Client: The target is an ASCH domain-containing protein from Microbacterium, possibly just one domain of it.

Target sequence: MTRALFISIKPRYARAILEGRKTVEVRRRFPTVPPGTTVVLYSSSPERAIVGTVRLKHTSRMAPDRVWALHSEAIDIAEEALGQYLEGADASTLLEVEDPRPWVRPVPLEVLRALLGVEPPQSFRYLNPEQVDVITRSGADET

Starting minibinder: MTDEEFDAILDAAAEKTNDEEEIIALMKARLREALKNGEATKEQIRNYLRDLFGDGPSGYYEDIV

Modelled complex:
């Protein structure tokens, strides 16, 4: 079993991903992530909870000034906000995601800390399969 | 140092640990070596680390350069 990717994302974008409007997440530099990896979504303040998962479909890298032209419909971010985020970056990394699974019961930050003893990432971290199983039972068992 | 070489250093660090703070520490150690050996410049390292972890509270790239 491979480890899961655990990322922090703003509530608006987490909702867009889980509702299927946003299928590409944009980062500047980011590690290589194998296709098929489970991605656990931590929705940052004010929500501060794990809200669901997606599956990583594909990772690609490209010049920042090409992102809008190629992915504007998939990224669900305003052109101006994208430009501000990528300003000064030498590269961008695109995480294409699929199979969004919103959790009926989000796992709040305090429960995440109590169950796993970890903090949500600033950018990214990983969770082993046992950790994912623990939080999934807390968040999704009542579906 | 090329983007591919920076990315390989990141991927190697990410393979060793799940913890973001440990990945950062491994990156910093390897990049200090690269700077000392002339393999990378301070500016290249600063740019890569800023883009990797952003300009948030990490401050990690400032400790190297």
């Amino acid at each position: 079993m491979t480890r899961a990717l655990f990322i922090s994302i703003k509530p608006r974008y987490a909702r867009a991903i889980l509702e299927g409007r946003k299928t590409v997440e944009v980062r500047r530099r980011f590690p290589t992530v194998p296709p098929g990896t489970t991605v656990v979504l931590y929705s940052s303040s004010p929500e501060r909870a794990i809200v669901g998962t997606v599956r990583l479909k594909h990772t690609s890298r490209m010049a920042p000034d090409r992102v809008w032209a190629l992915h504007s419909e998939a990224i669900d971010i305003a052109e101006e906000a994208l430009g501000q985020y990528l300003e000064g970056a030498d590269a961008s990394t695109l995480l294409e995601v699929e199979d969004p699974r919103p959790w009926v019961r989000p796992v709040p930050l305090e429960v995440l800390r109590a169950l796993l003893g970890v903090e949500p990432p600033q950018s990214f971290r990983y969770l082993n399969p046992e950790q994912v199983d623990v939080i999934t039972r807390s968040g999704a068992d009542e579906t | 140092m090329t983007d591919e070489e920076f990315d390989a250093i990141l991927d190697a660090a990410a393979e060793k640990t799940n913890d973001e703070e440990e990945i950062i520490a491994l990156m910093k150690a390897r990049l200090r070596e690269a700077l000392k050996n002339g393999e990378a410049t301070k500016e290249q390292i600063r740019n890569y680390l800023r883009d990797l972890f952003g300009d948030g509270p990490s401050g990690y790239y400032e400790d190297i350069v």

Where does the binder sit?

Consultant: Its three helices lie against the target's loop from Arg28 to Thr32 and its segment from Pro121 to Tyr126, with Arg3 and Arg61 nearby. All structures and outcomes here come from computer prediction, with nothing measured in an assay.

Client: Is L10F with D55N predicted to bind more weakly than the starting design, or more strongly?

Consultant: More weakly, the prediction says. In the first helix, binder Leu10 rests against target Phe30 and Pro31. The larger phenylalanine trades Phe30 for Phe124 and Tyr126, and the helix loses its bonds to target Arg61 and Thr32. Loop position 55 only grazes the target either way. Crowding at position 10 is plausible, though neither change is isolated.

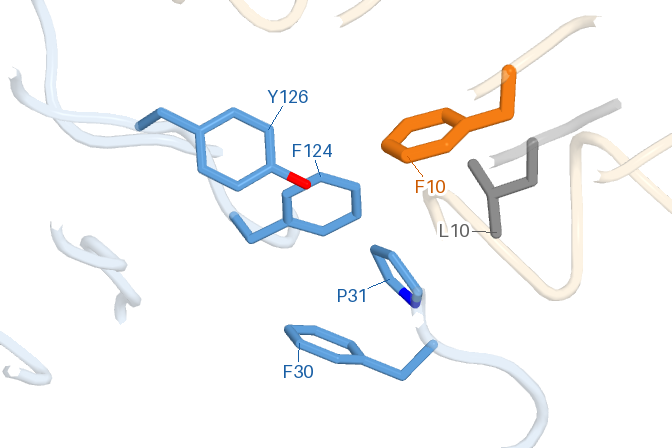
L10F beside target Phe30, Pro31, Phe124 and Tyr126, with the old side chain gray, the new one orange and target residues blue. In every panel, a dashed line is a polar contact in that particular model; the text goes by what most predictions agree on, which may be fewer bonds.

Client: Is E20I with N47D predicted to be the better binder?

Consultant: No, far worse, with no reliable placement on the target. Binder Glu20, in the second helix, hydrogen-bonds to the backbone of target Gln122, Ser123 and Phe124, which an isoleucine side chain cannot do. Binder Asn47 has no steady contact to lose, so I suspect E20I.

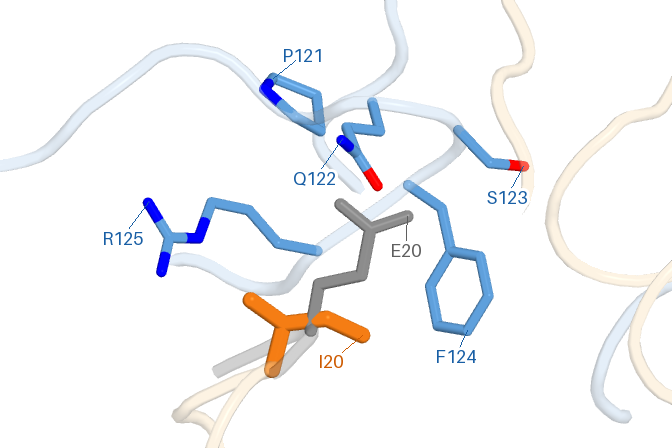
E20I beside target Pro121 through Arg125.

Client: Your verdict on L10R, T17K and N18T: is predicted binding tighter, looser or the same?

Consultant: Much looser in the prediction, and no dependable pose emerges. Arginine puts a charge where Leu10 meets a hydrophobic patch. In the binder's loop, Thr17 and Asn18 both bond to target Arg3, and Asn18 also pairs backbones with Tyr126. Any of the changes could be responsible.

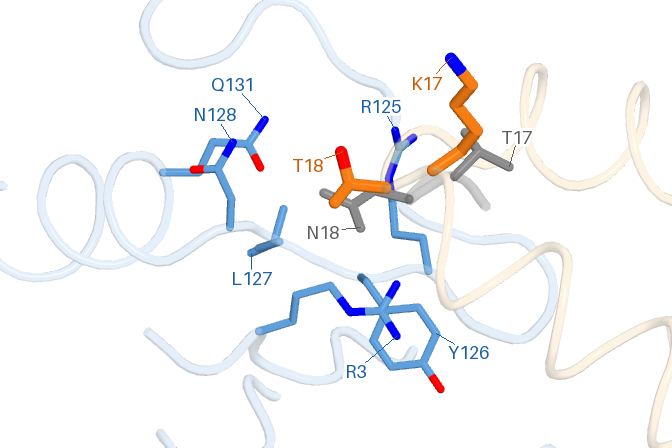
N18T and T17K near target Arg3 and Arg125 through Asn128.

Client: Is computed binding worse or better with E20Q and N47R?

Consultant: Far worse, as modelled. Of Glu20's backbone bonds, glutamine keeps only the one to target Phe124. Binder Arg47 gains a salt bridge to target Asp90, but the pose shifts, bringing like charges together and breaking binder Asn18's backbone pairing. Since glutamine is nearly glutamate's shape, the charge may matter.

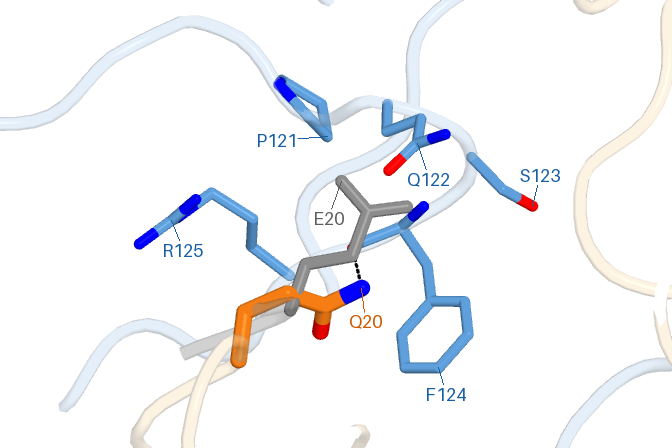
E20Q beside target Pro121 through Arg125.

Client: Does the variant with D11Q, A14V and G56Q retain, exceed or fall short of the starting design's modelled binding?

Consultant: It is predicted to exceed it, and becomes the best design so far. In the first helix, Val14 reaches target Pro31 and Phe124 as well as the Tyr126 that alanine meets, probably filling a hydrophobic hollow. Binder Gln11 keeps a bond to the backbone of target Thr32 and now leans on that residue. Binder position 56 stays clear of the target. All three carry forward, with the credit undivided.

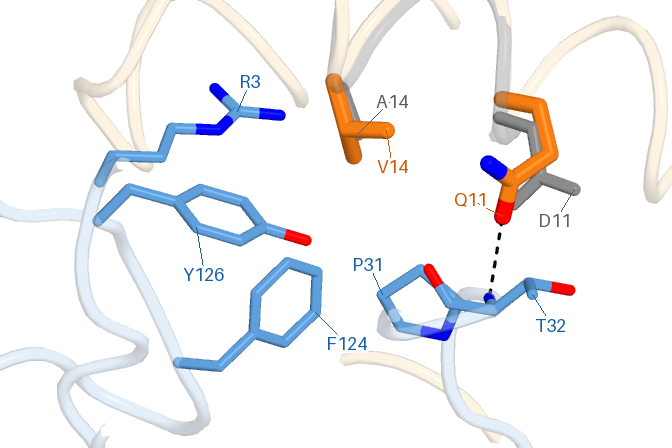
A14V and D11Q near target Arg3, Pro31, Thr32, Phe124 and Tyr126.

Client: Is E20K expected to harm binding?

Consultant: Yes, the predicted harm is large. Lysine loses Glu20's backbone bonds and merely brushes target Gln122, Phe124 and Arg125. This change stands alone, and together with the isoleucine and glutamine variants it suggests that the site wants a negatively charged hydrogen-bond acceptor.

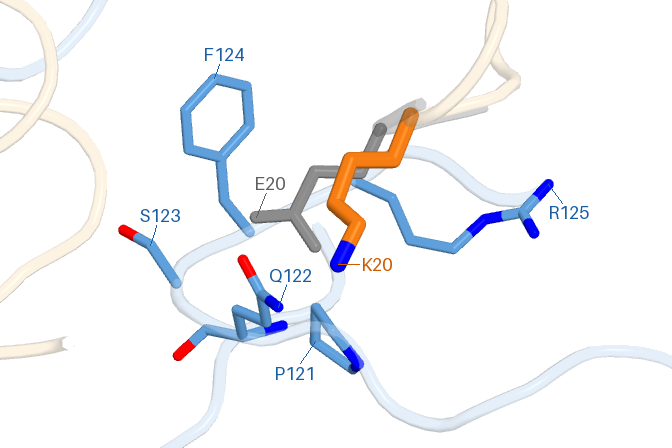
E20K beside target Pro121 through Arg125.

Client: Is the variant with I23F, D51E and G59Q expected to bind more weakly or more strongly than the best design so far?

Consultant: More weakly, as modelled. In the third helix, Asp51 forms salt bridges with target Arg28 and Arg29, while the longer glutamate keeps only the Arg29 bridge. Binder position 23 moves from target Tyr126 to Phe124, and position 59 stays out of contact. The pose shifts and other third-helix contacts go, so blame is hard to assign.

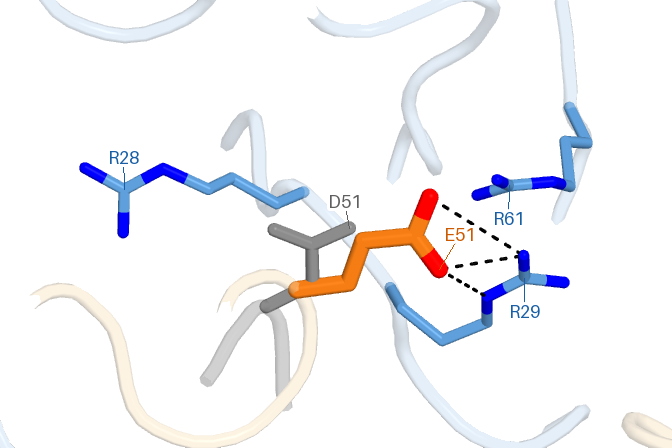
D51E near target Arg28, Arg29 and Arg61.

Client: Is V14F with F53Y predicted to bind better?

Consultant: No, far worse, and it has no trustworthy pose. Binder Val14 already touches target Pro31, Phe124 and Tyr126, so a ring may not fit. F53Y also adds a hydroxyl to a binder side chain lying against target Phe124, and the effects cannot be separated.

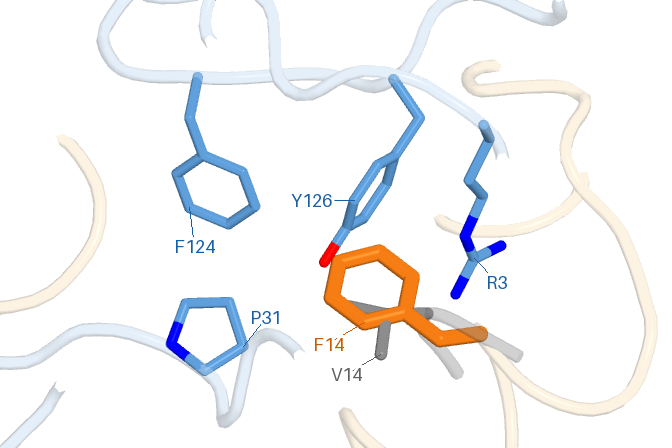
V14F near target Arg3, Pro31, Phe124 and Tyr126.

Client: Is modelled binding tighter, looser or the same with L10Y and D19Q?

Consultant: Far looser by prediction, with no convincing docking. Tyrosine puts a bulky ring where binder Leu10 meets target Pro31, and glutamine removes the charge behind binder Asp19's salt bridge with target Arg125. Either could hurt.

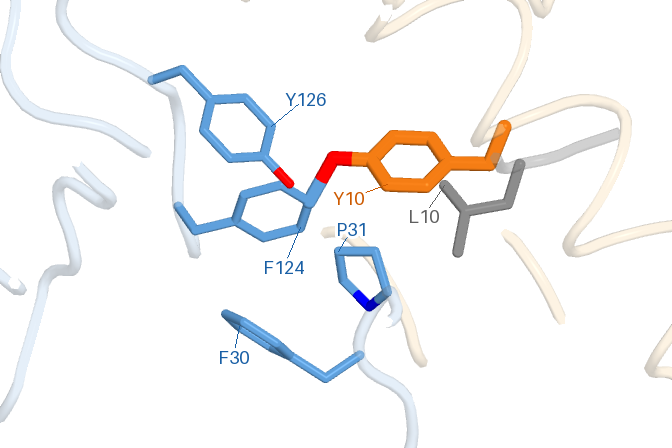
L10Y beside target Phe30, Pro31, Phe124 and Tyr126.

Client: Is predicted binding worse or better with N18W?

Consultant: Computed binding is far worse. Tryptophan spreads over target Met1, Arg3, Tyr126 and Asn128, but loses asparagine's hydrogen bond to Arg3 and its backbone pairing with Tyr126. Extra surface apparently cannot replace those precise bonds.

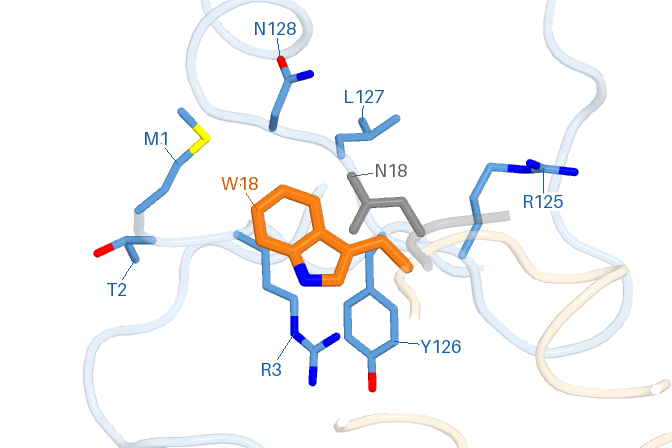
N18W near target Met1 through Arg3 and Arg125 through Asn128.

Client: Does L52V retain, exceed or fall short of the best design so far?

Consultant: It roughly retains the predicted binding and is not kept. The shorter valine no longer reaches target Arg29 and Phe124, but its backbone still bonds to Ser123. Contacts gained elsewhere, such as binder Leu10 with target Phe30, may compensate.

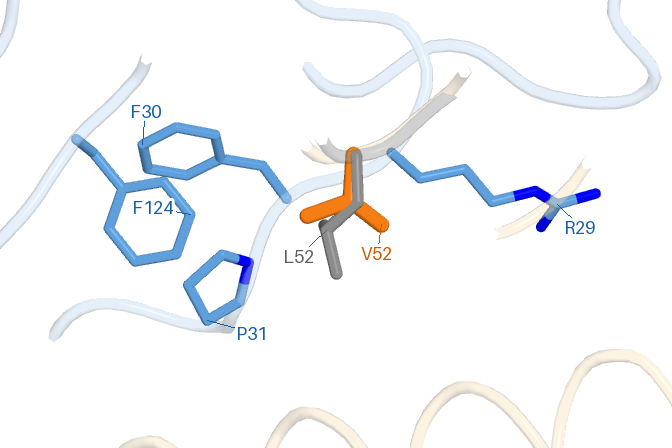
L52V near target Arg29, Phe30, Pro31 and Phe124.

Client: Is Y61W likely to be harmful?

Consultant: No, it is predicted to be neutral, so tyrosine stays. Neither ring makes steady contact with the target from this binder loop position.

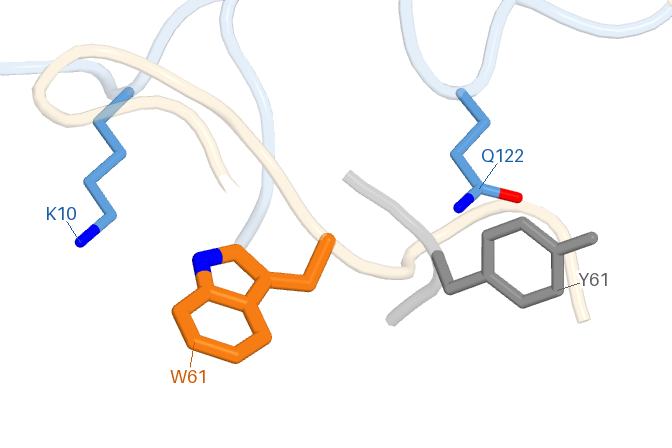
Y61W with target Lys10 and Gln122.

Client: Would T17D, F53W and G59T make predicted binding weaker or stronger?

Consultant: Probably neither, so they are left behind. Binder Trp53 keeps phenylalanine's backbone bond to target Gln122 and its contact with Phe124. Binder Asp17, like threonine, only skims target Arg3 and Tyr126, while binder Thr59 just brushes target Lys10.

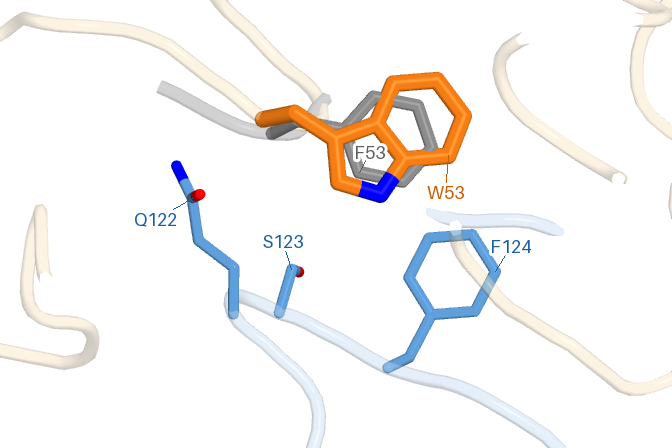
F53W beside target Gln122, Ser123 and Phe124.

Client: Is D55Y with I64G predicted to be the better binder?

Consultant: Yes, and it becomes the best design so far. Neither original residue has a steady contact. Now binder Tyr55 grazes target Arg28, and binder Gly64 lies lightly by target Tyr13, Glu25 through Arg27, and Tyr85. The pose shifts, restoring binder Asp7's salt bridge with target Arg61. Glycine may let the tail settle closer, but such faint contacts leave the gain largely unexplained.

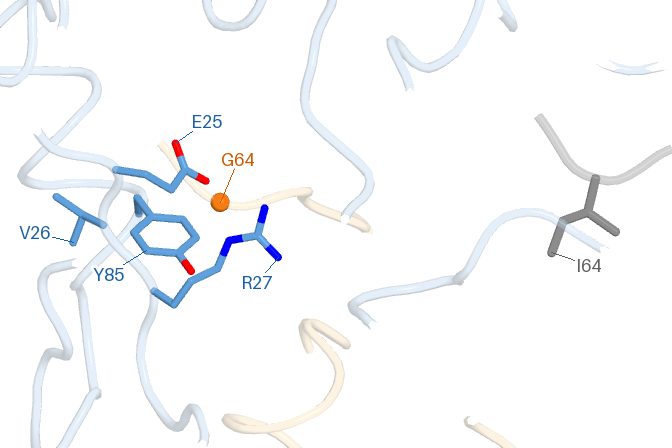
I64G near target Glu25, Val26, Arg27 and Tyr85, with the old binder laid onto the new pose.

Client: Your verdict on F53M: is computed binding tighter, looser or the same?

Consultant: Tighter, as modelled, making it the best design so far. In the shifted pose, binder Phe53 hardly reaches target Ser123 and Phe124. With methionine, the backbone bonds to target Gln122, and binder Tyr55 engages target Arg28 and Gln122. A flexible side chain may help the end of this helix seat itself.

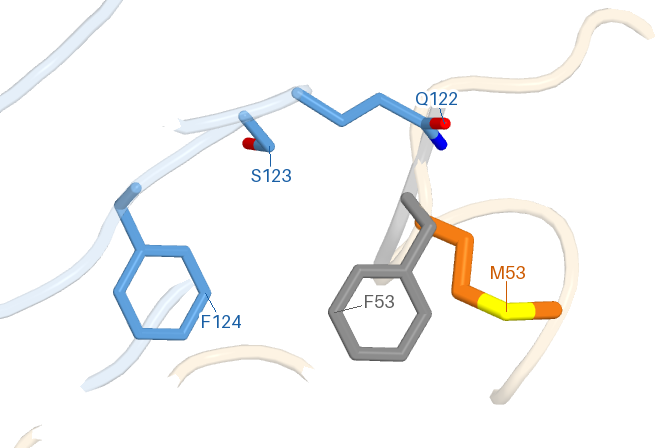
F53M beside target Gln122, Ser123 and Phe124.

Client: Is modelled binding worse or better with L10G?

Consultant: It is predicted to be far worse. Glycine gives up Leu10's contact with target Phe30 and Pro31, and binder Met53 loses its bond to target Gln122. Removing the side chain probably leaves a gap, and glycine may also loosen the helix.

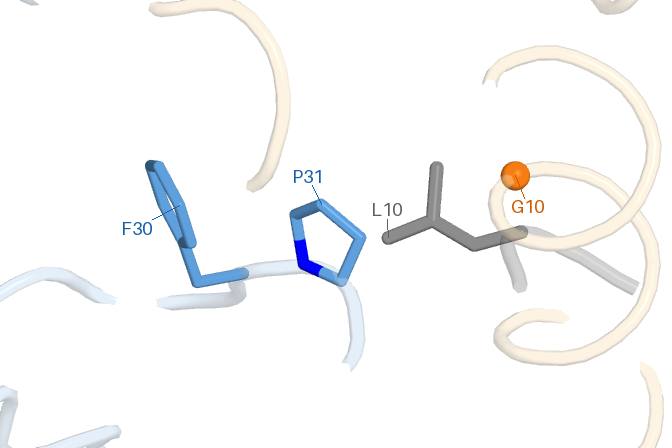
L10G beside target Phe30 and Pro31.

Client: Which design comes out best overall?

Consultant: The one carrying D11Q, A14V, F53M, D55Y, G56Q and I64G. Its modelled interface is confident, and its predicted binding is far better than the starting design's.

Final sequence: MTDEEFDAILQAAVEKTNDEEEIIALMKARLREALKNGEATKEQIRNYLRDLMGYQPSGYYEDGV

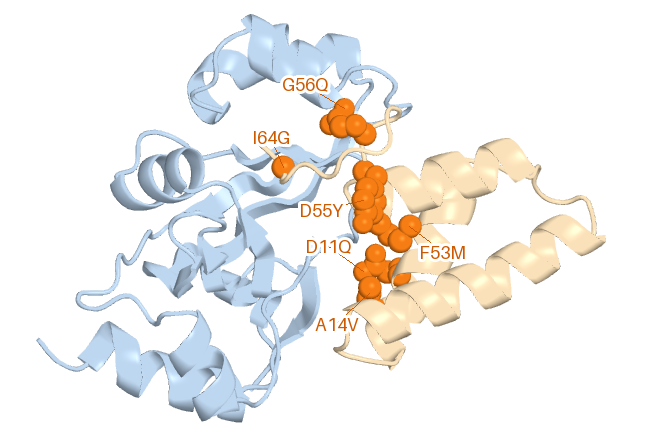
The final complex, with the target pale blue, the binder pale orange and side chains that differ from the start as orange spheres.

Client: So what does this target want from a binder?

Consultant: The predictions favor binder Glu20 against the backbone of target Gln122 through Phe124, and Asn18 bonding to target Arg3 and Tyr126. They favor modest hydrophobic side chains, Leu10 and Val14, on the patch formed by target Phe30, Pro31, Phe124 and Tyr126, and flexible Met53 beside target Gln122.

Around that core, the final model pairs binder Asp3, Asp7, Asp19 and Asp51 with target arginines. Its tail also contributes, with binder Glu62 meeting target Lys10 and binder Val65 pairing backbones with target Val26.

Binder position 52 tolerates valine, and position 61 tryptophan. The predictions argue against losing the acid at 20, adding bulk at 18 or removing the side chain at 10. Rings at 10 or 14 and a charge at 10 also look unfavorable, though those appear only alongside other changes.